Biochemist: The target is a carboxypeptidase family protein from Dyadobacter: MKRRQLLKLLGLASPTLLIAASCKEKLPTSPTIVTGKIIDEKGLPLEGAGLRLSGTNWKGFTPVPTFLSVTAESDKDGNYKLSQLIPKDTEVVSILSMATDKVPTGNQGYVPYVSRNNSFVPETAPVDIARENWGKTTTLNYQFIKQ

The starting nanobody, numbered sequentially, is: QVQLVESGGGLVQPGGSLRLSCAASGSDISLYPMGWYRQAPGKQRELVAHITRYGKTNYADSVKGRFTISRDNAKNTVYLQMNSLKPEDTAVYYCNEQKLYWDSDNQLQLKPTDSWGQGTQVTVSS

Folding the sequences together gives this model.
Amino acid sequence: MKRRQLLKLLGLASPTLLIAASCKEKLPTSPTIVTGKIIDEKGLPLEGAGLRLSGTNWKGFTPVPTFLSVTAESDKDGNYKLSQLIPKDTEVVSILSMATDKVPTGNQGYVPYVSRNNSFVPETAPVDIARENWGKTTTLNYQFIKQ
Amino acid sequence: QVQLVESGGGLVQPGGSLRLSCAASGSDISLYPMGWYRQAPGKQRELVAHITRYGKTNYADSVKGRFTISRDNAKNTVYLQMNSLKPEDTAVYYCNEQKLYWDSDNQLQLKPTDSWGQGTQVTVSS
Repeated sequence: MKRRQLLKLLGLASPTLLIAASCKEKLPTSPTIVTGKIIDEKGLPLEGAGLRLSGTNWKGFTPVPTFLSVTAESDKDGNYKLSQLIPKDTEVVSILSMATDKVPTGNQGYVPYVSRNNSFVPETAPVDIARENWGKTTTLNYQFIKQ
Repeated sequence: QVQLVESGGGLVQPGGSLRLSCAASGSDISLYPMGWYRQAPGKQRELVAHITRYGKTNYADSVKGRFTISRDNAKNTVYLQMNSLKPEDTAVYYCNEQKLYWDSDNQLQLKPTDSWGQGTQVTVSS
């Protein structure tokens, strides 16, 4: 219990002091939400396409995740939603397609394209969620083209 | 395809300084972490300094406190200020655009891209 940890610290009886200290350090932020539609090469909704949302910081030269990656698969209408509270030590939040059993990617599968400036371009790198959009909803659409 | 041109190397006495430059074209470096690597004769290329997209820097222990990496995204250029140079710093120096990826074991990895410049020779000799 968080209150037991605070009470153990010097035996403080003042709930006002404990509340003030706790609020400064642990104010929640809104989740960062990424939503959108995934379509196939014919422009039809694609079910089962996968996306991964990741947060990164650094320890020396080593990139380290700041949260356990969250994943989503598109539904029968091609819609998906990713949601994550971004820890304060995160430097970069990014989204990248991933293979699923239903929608494999690569040479024999689908090639993902991501929407930029009202057109689809090949996904050659993860898409950065700009820091000003953390705690907000970003719409990001994909087209997976079957080879 | 990114093209990288390193410059600023030369011959310098121990204790001296050099400033290396890396001009990039065909890619916007503001989208990537950037690294300086060096390769001495007969050795593997090694990462000595790295700067993230947002300016966090990291260094190999052998150069920490002597080298400073920086970037000027408006000029699409990365720099390496090298101070208090030692003979063991003698190498060809390369800059590189780095990529983050998830490997087959779902571990986050950093690797250099396959695009390398010619490098710039740094020789530290009395």

Structural biologist: All structures and binding effects here are computed predictions, presumably reasonable but not measured.

Biochemist: Binder Lys56 hydrogen-bonds to target Asn57 and Trp58, while binder Lys99 has no steady partner. Is K56E/K99R an improvement?

Structural biologist: No, it's a large predicted step backward, with no reliable pose. Glutamate may be repelled by nearby target Glu91, though neither mutation is isolated.

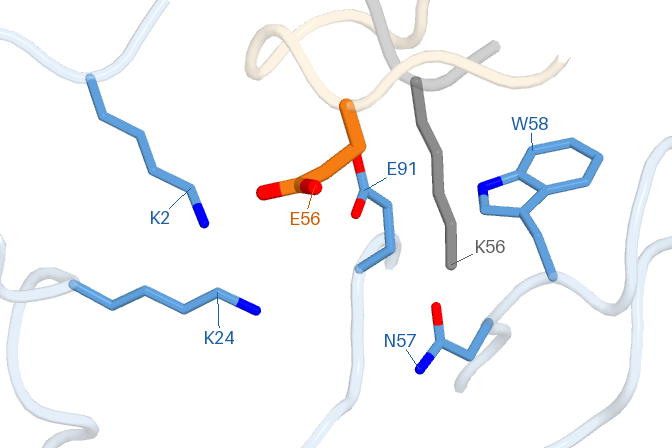
K56E near target Asn57, Trp58 and Glu91, with the old side chain gray, the new orange and the target blue. Each close-up shows one of several predicted models, with close polar atoms joined by dashes; the text follows the consensus of the predictions, so the two can differ.

Biochemist: Binder Pro33 grazes target Trp58, and binder Leu110 lies against target Trp58 and Pro63. How would binding shift with P33N/L110M?

Structural biologist: It's predicted to strengthen, making this the running best. Both replacements keep the same partners and hydrogen bonds disappear elsewhere, so the contacts don't explain the gain.

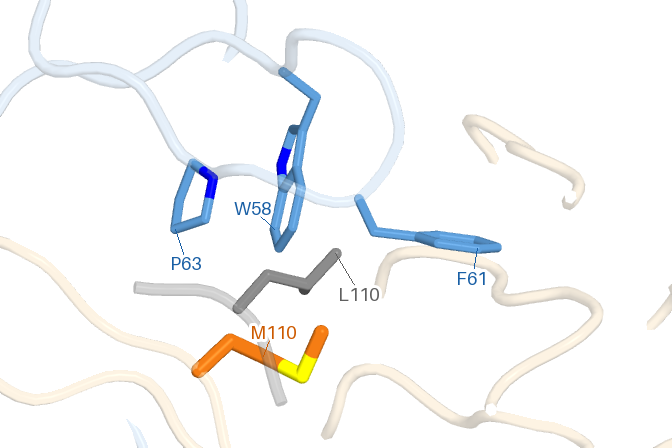
L110M beside target Trp58, Phe61 and Pro63.

Biochemist: On the target, the binder's Tyr32 meets Thr124, its Tyr54 meets Trp58, Glu91 and Val92, its Tyr59 brushes Phe61, and its Leu100 covers Trp58 and Pro63. Y32N/Y54F/Y59Q/L100Y: tighter, looser or the same?

Structural biologist: Looser, as modelled. Binder Phe54 moves to target Asp128, and binder Tyr100 to target Ala125 and Pro126. Losing position 54's hydrogen bond may contribute.

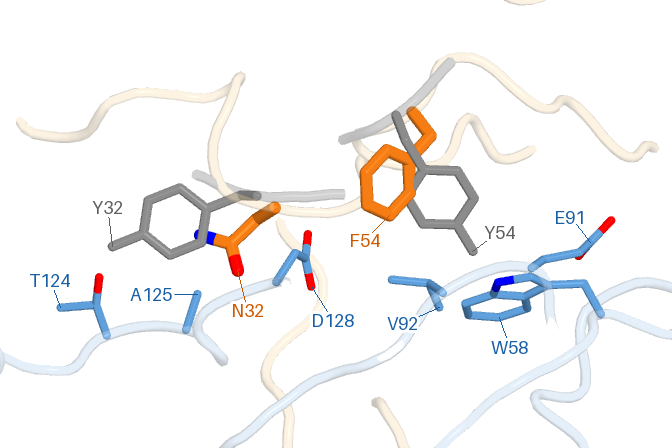
Y54F/Y32N with target Glu91, Thr124 and Asp128.

Biochemist: Binder Lys56 now forms a salt bridge with target Glu91, and binder Met110 contacts target Trp58 and Pro63. How does K56F/M110R change affinity?

Structural biologist: Predicted affinity drops sharply, and no convincing pose emerges. Removing that charge pair is one possible cause.

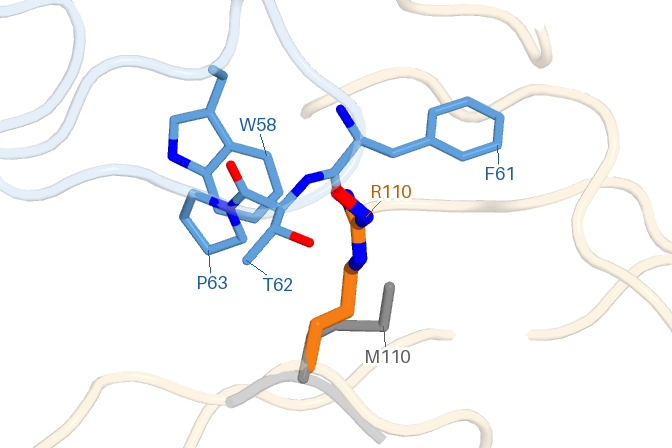
M110R near target Trp58, Phe61 and Pro63.

Biochemist: Would L31I/Y32F/Y54W/Y59T compromise the hold? It replaces those same binder tyrosines, plus Leu31, which skims target Arg116 and Ala125.

Structural biologist: Yes, a weaker hold is expected. Binder Trp54 hydrogen-bonds to target Asp128, but binder Phe32 scarcely reaches target Thr124, so lost packing may outweigh the new bond.

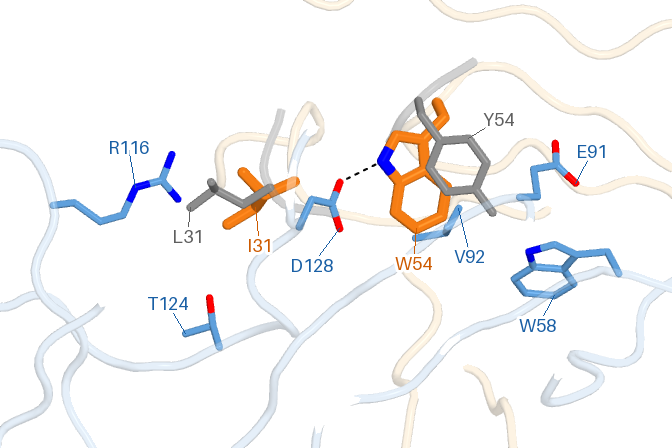
Y54W/L31I with target Val92, Thr124 and Asp128.

Biochemist: Y32R/R53Y/K56L/M110F changes the binder's partners for target Thr124, Asp128, Glu91 and the Trp58 patch, respectively. Does it improve on the running best?

Structural biologist: No, it's predicted to be far worse, without a trustworthy pose. Neutral side chains cannot keep the salt bridges to target Asp128 and Glu91, which plausibly matters.

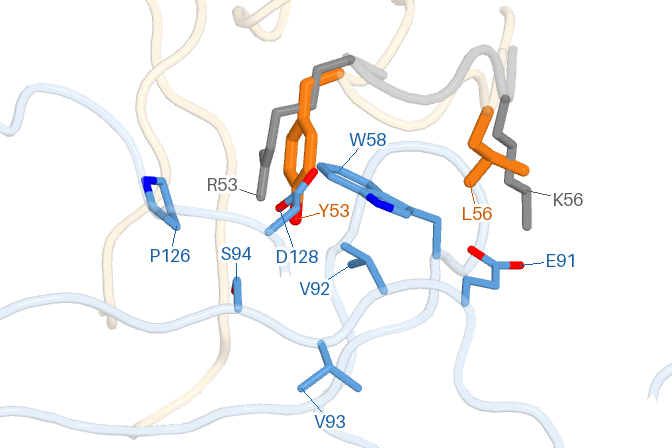
R53Y/K56L overlaid on the earlier pose, near target Glu91 and Asp128.

Biochemist: Binder His50 rests against target Trp58 and Phe61, and binder Arg53 pairs with target Asp128. How would binding shift with H50W/R53K?

Structural biologist: It's expected to weaken. Tryptophan keeps the aromatic partners, and lysine keeps the salt bridge but not the packing. Binder Lys56 also loses its bridge to target Glu91, perhaps adding to the cost.

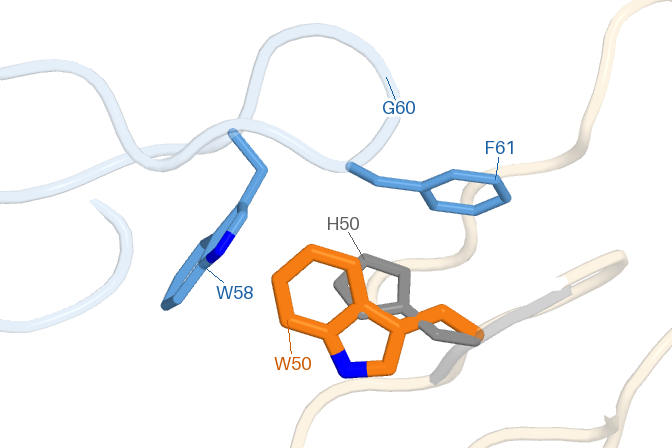
H50W by target Trp58 and Phe61, with the old binder overlaid on the new pose.

Biochemist: The binder's Asn58 hydrogen-bonds to the target's Gly60 backbone, and its Asn106 to target Arg52. R53Y/N58T/Y59N/N106Y replaces both, along with binder Arg53 and Tyr59. Your verdict?

Structural biologist: Looser, by prediction. Packing remains, but both hydrogen bonds vanish, and binder Tyr53 offers target Asp128 a hydrogen bond instead of a salt bridge. Poorer polar pairing is a likely reason.

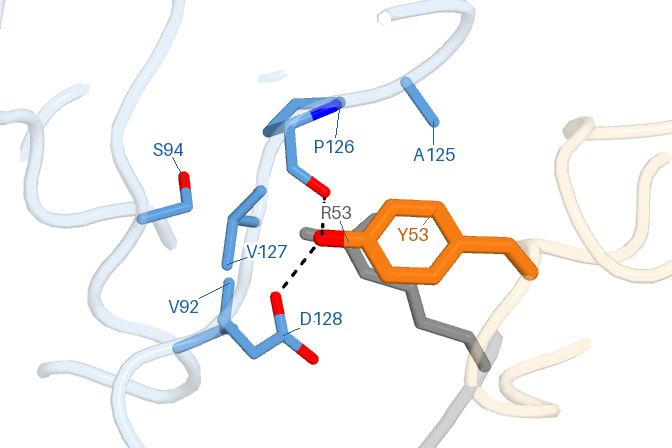
R53Y near target Ser94, Pro126 and Asp128.

Biochemist: Binder Leu100 and Met110 both lean on target Trp58 and Pro63. How does L100F/M110Q change affinity?

Structural biologist: It raises predicted affinity greatly and becomes the running best. Binder Phe100 reaches target Ala125 and Pro126, while binder Gln110 stays on target Trp58. Binder Arg53 and Trp102 gain hydrogen bonds to target Ser94 and the Ser97 backbone, suggesting that the loops seat better.

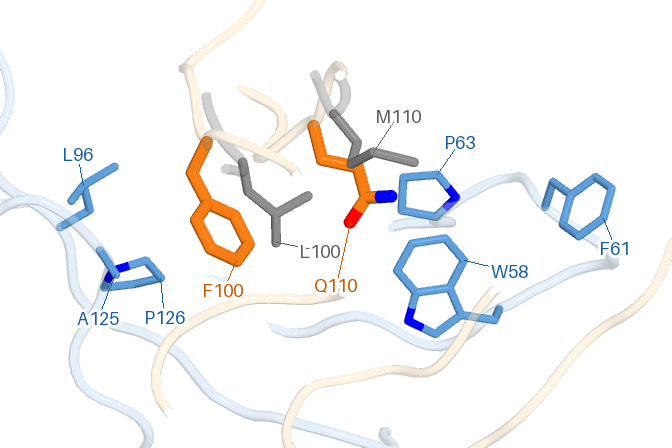
L100F/M110Q among target Trp58, Pro63, Ala125 and Pro126.

Biochemist: Would K56F/F100Y compromise the hold? Binder Lys56 engages target Trp58 and Glu91, and binder Phe100 has that new seat.

Structural biologist: Yes, severely in the prediction, leaving no dependable pose. Losing lysine's charge and hydrogen bonding is again a suspect, though the added hydroxyl could also hurt.

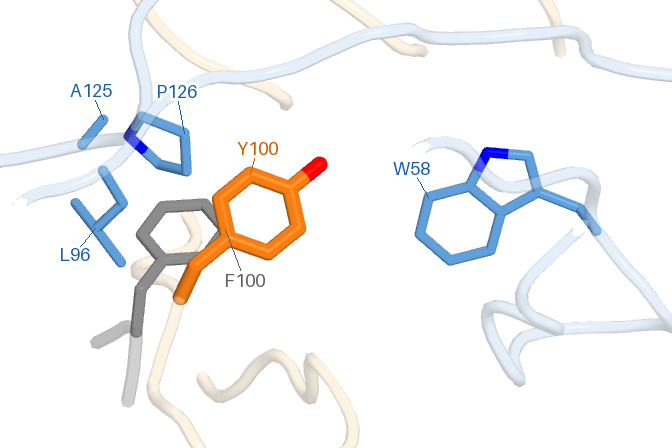
F100Y beside target Ala125 and Pro126.

Biochemist: Binder Trp102 contacts target Arg52, Ser54 and Leu96 through Met98, whereas binder Asn33 and Leu108 make only glancing contact. Is N33H/F100L/W102F/L108P, which also reverts position 100, an improvement?

Structural biologist: Yes, a predicted improvement, and the new running best. The pose shifts. On the target, the binder's His33 meets Trp58, its Leu100 covers Thr56, Trp58 and Pro63, and its Phe102 meets Ser54, Ser94 and Pro126. Binder Pro108 lies along target Thr56 and Pro63 through Pro65. Closer packing against these strands may explain the gain, but no single mutation can be credited.

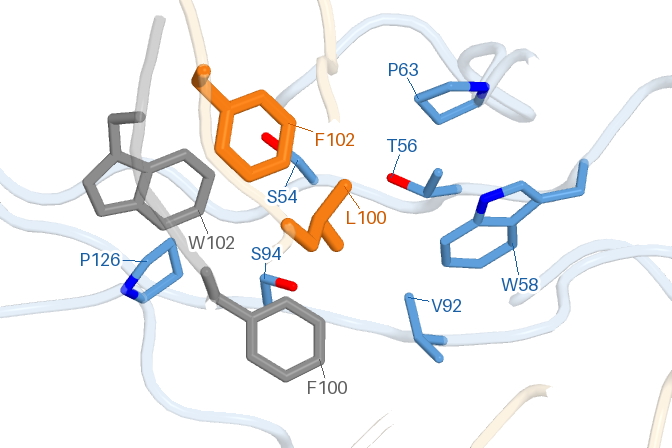
W102F/F100L near target Ser54, Trp58 and Pro126, with the old binder overlaid on the new pose.

Biochemist: Binder Tyr54 now hydrogen-bonds to target Asp128 and the Arg131 backbone, and binder Lys56 to target Asn57 and the Trp58 backbone. How would binding shift with Y54F/K56R?

Structural biologist: It's predicted to weaken. Binder Arg56 forms a salt bridge with target Glu91, but binder Phe54 hardly touches the target. Keeping the charge apparently cannot offset the lost hydrogen bonds.

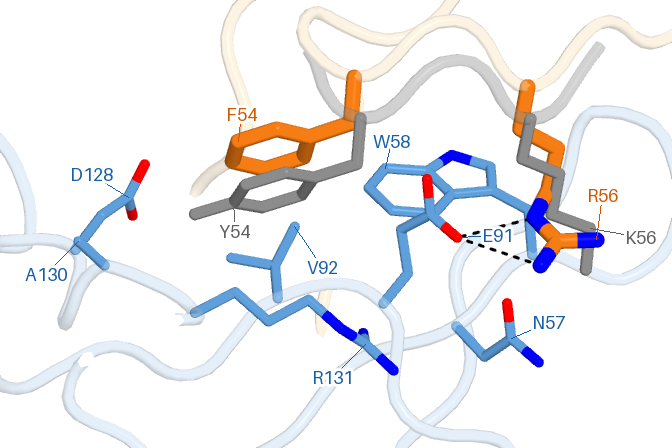
Y54F/K56R with target Asn57, Glu91, Asp128 and Arg131.

Biochemist: Binder Asn58 still bonds to target Gly60, and binder Pro108 nestles against the target's Pro63 strand. N58Q/P108Q: tighter, looser or the same?

Structural biologist: Much looser, as computed. Binder Gln108 hydrogen-bonds to target Gly55 and Thr56 but abandons Val64 and Pro65. Binder Gln58 loses the backbone bond, perhaps because it is too long.

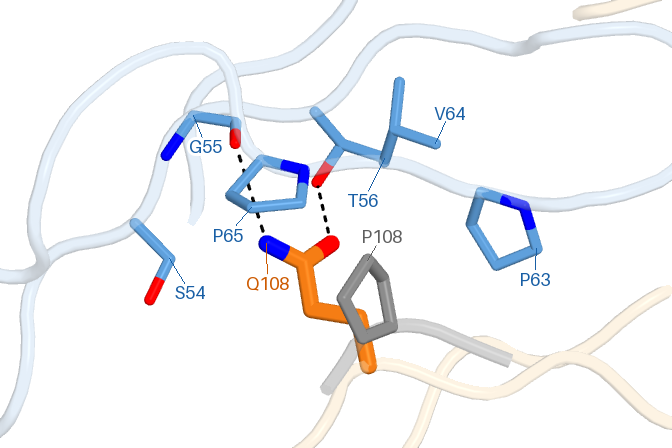
P108Q among target Gly55, Thr56, Val64 and Pro65.

Biochemist: Binder His33 touches target Trp58, and binder Tyr54 spans target Val92, Asp128 and Arg131. How does H33N/Y54A change affinity?

Structural biologist: It lowers predicted affinity. Asparagine keeps histidine's partner, but alanine reaches none of tyrosine's, making the missing ring and hydroxyl the likelier cause.

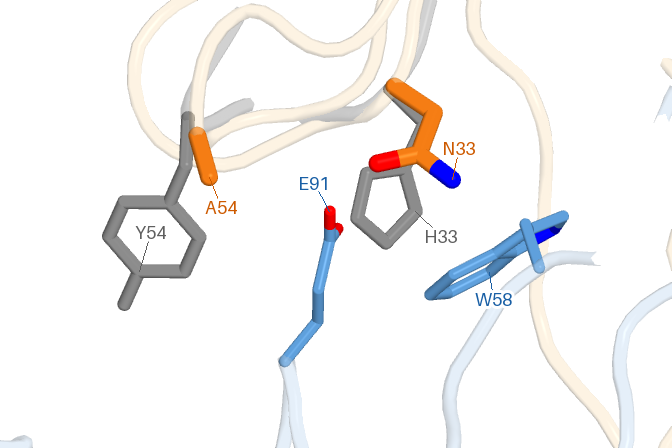
Y54A/H33N near target Trp58 and Glu91, with the old binder overlaid on the new pose.

Biochemist: H50W/Y54E/N58W/Q109I replaces that tyrosine, the binder's His50 and Asn58 against target Phe61, and its Gln109, which grazes target Pro63. Would it compromise the hold?

Structural biologist: Yes, a large loss is expected, with no credible pose. Glutamate near target Asp128 could be repelled, and the tryptophans could crowd the interface.

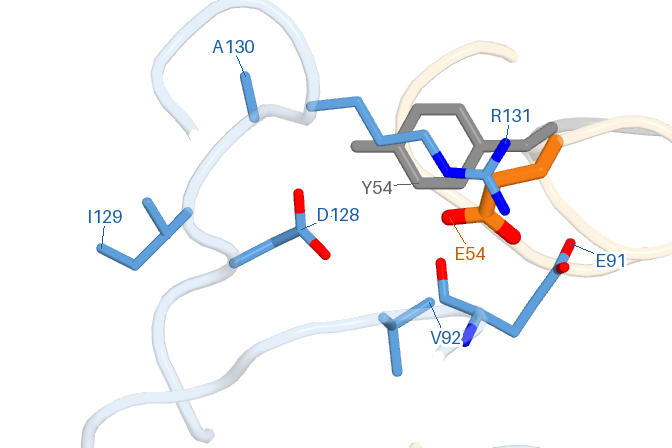
Y54E overlaid on the earlier pose, near target Glu91, Asp128 and Arg131.

Biochemist: Binder Gln110 hydrogen-bonds to target Trp58 and the Phe61 backbone, a patch that binder His33, His50 and Tyr59 also border. Is H33F/H50W/Y59F/Q110M an improvement?

Structural biologist: No, this mutant is a predicted step backward. Binder Phe33 adds contact with target Val92, while binder Met110 keeps its packing but loses glutamine's hydrogen bonds. Extra hydrophobic surface seems not to compensate.

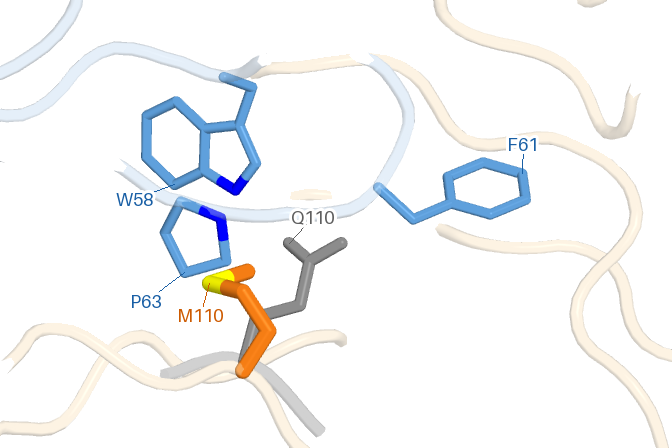
Q110M beside target Trp58, Phe61 and Pro63.

Biochemist: R53T/L100K/F102T/Q110S alters the binder's salt bridge to target Asp128 and its packing around target Trp58, Pro63 and Ser94. How would binding shift?

Structural biologist: It's predicted to weaken greatly. Binder Lys100 takes over the salt bridge, but it and binder Ser110 leave target Trp58, and binder Thr102 meets only target Arg52. The lost packing probably matters.

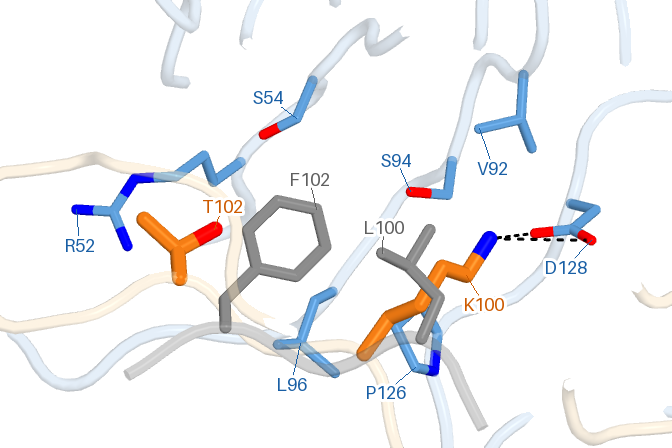
L100K/F102T with target Arg52, Pro126 and Asp128.

Biochemist: Binder Tyr54 bonds to target Asp128 and Arg131, and binder Gln109 skims target Pro63. Your verdict on Y54F/Q109L?

Structural biologist: Much looser, in the prediction. Binder Phe54 retains only target Val92, and binder Leu109 stays peripheral. That points to the missing hydroxyl, although binder Gln110 also loses its bond to target Phe61.

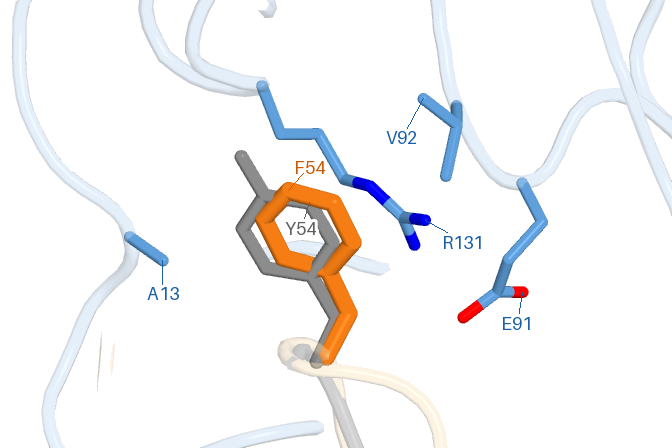
Y54F near target Val92 and Arg131, with the old binder overlaid on the new pose.

Biochemist: Which design is best overall?

Structural biologist: The one carrying P33H/W102F/L108P/L110Q relative to the start. Its interface is confidently modelled and its predicted binding far better: QVQLVESGGGLVQPGGSLRLSCAASGSDISLYHMGWYRQAPGKQRELVAHITRYGKTNYADSVKGRFTISRDNAKNTVYLQMNSLKPEDTAVYYCNEQKLYFDSDNQPQQKPTDSWGQGTQVTVSS

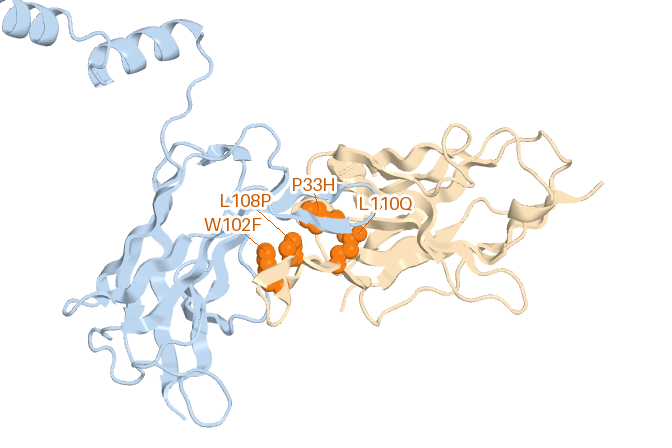
The final complex, with the target pale blue, the binder pale orange and side chains that differ from the start as orange spheres.

Biochemist: What does this target want from a binder?

Structural biologist: The predictions favor covering target Trp58, Phe61 and the Pro63 strand with moderately sized side chains: histidines at binder positions 33 and 50, leucine at 100 and proline at 108, with phenylalanine at 102 on the neighboring surface. Binder Asn58 and Gln110 combine packing with hydrogen bonds to the target backbone.

Around target Glu91 and Asp128, they favor positive charges at binder Arg53 and Lys56, and a hydrogen-bonding ring at binder Tyr54. They disfavor replacing any of these, especially with acidic residues, as well as replacing binder Asn58 or putting tryptophan at 50. Because the mutations always come in combinations, each preference remains an inference.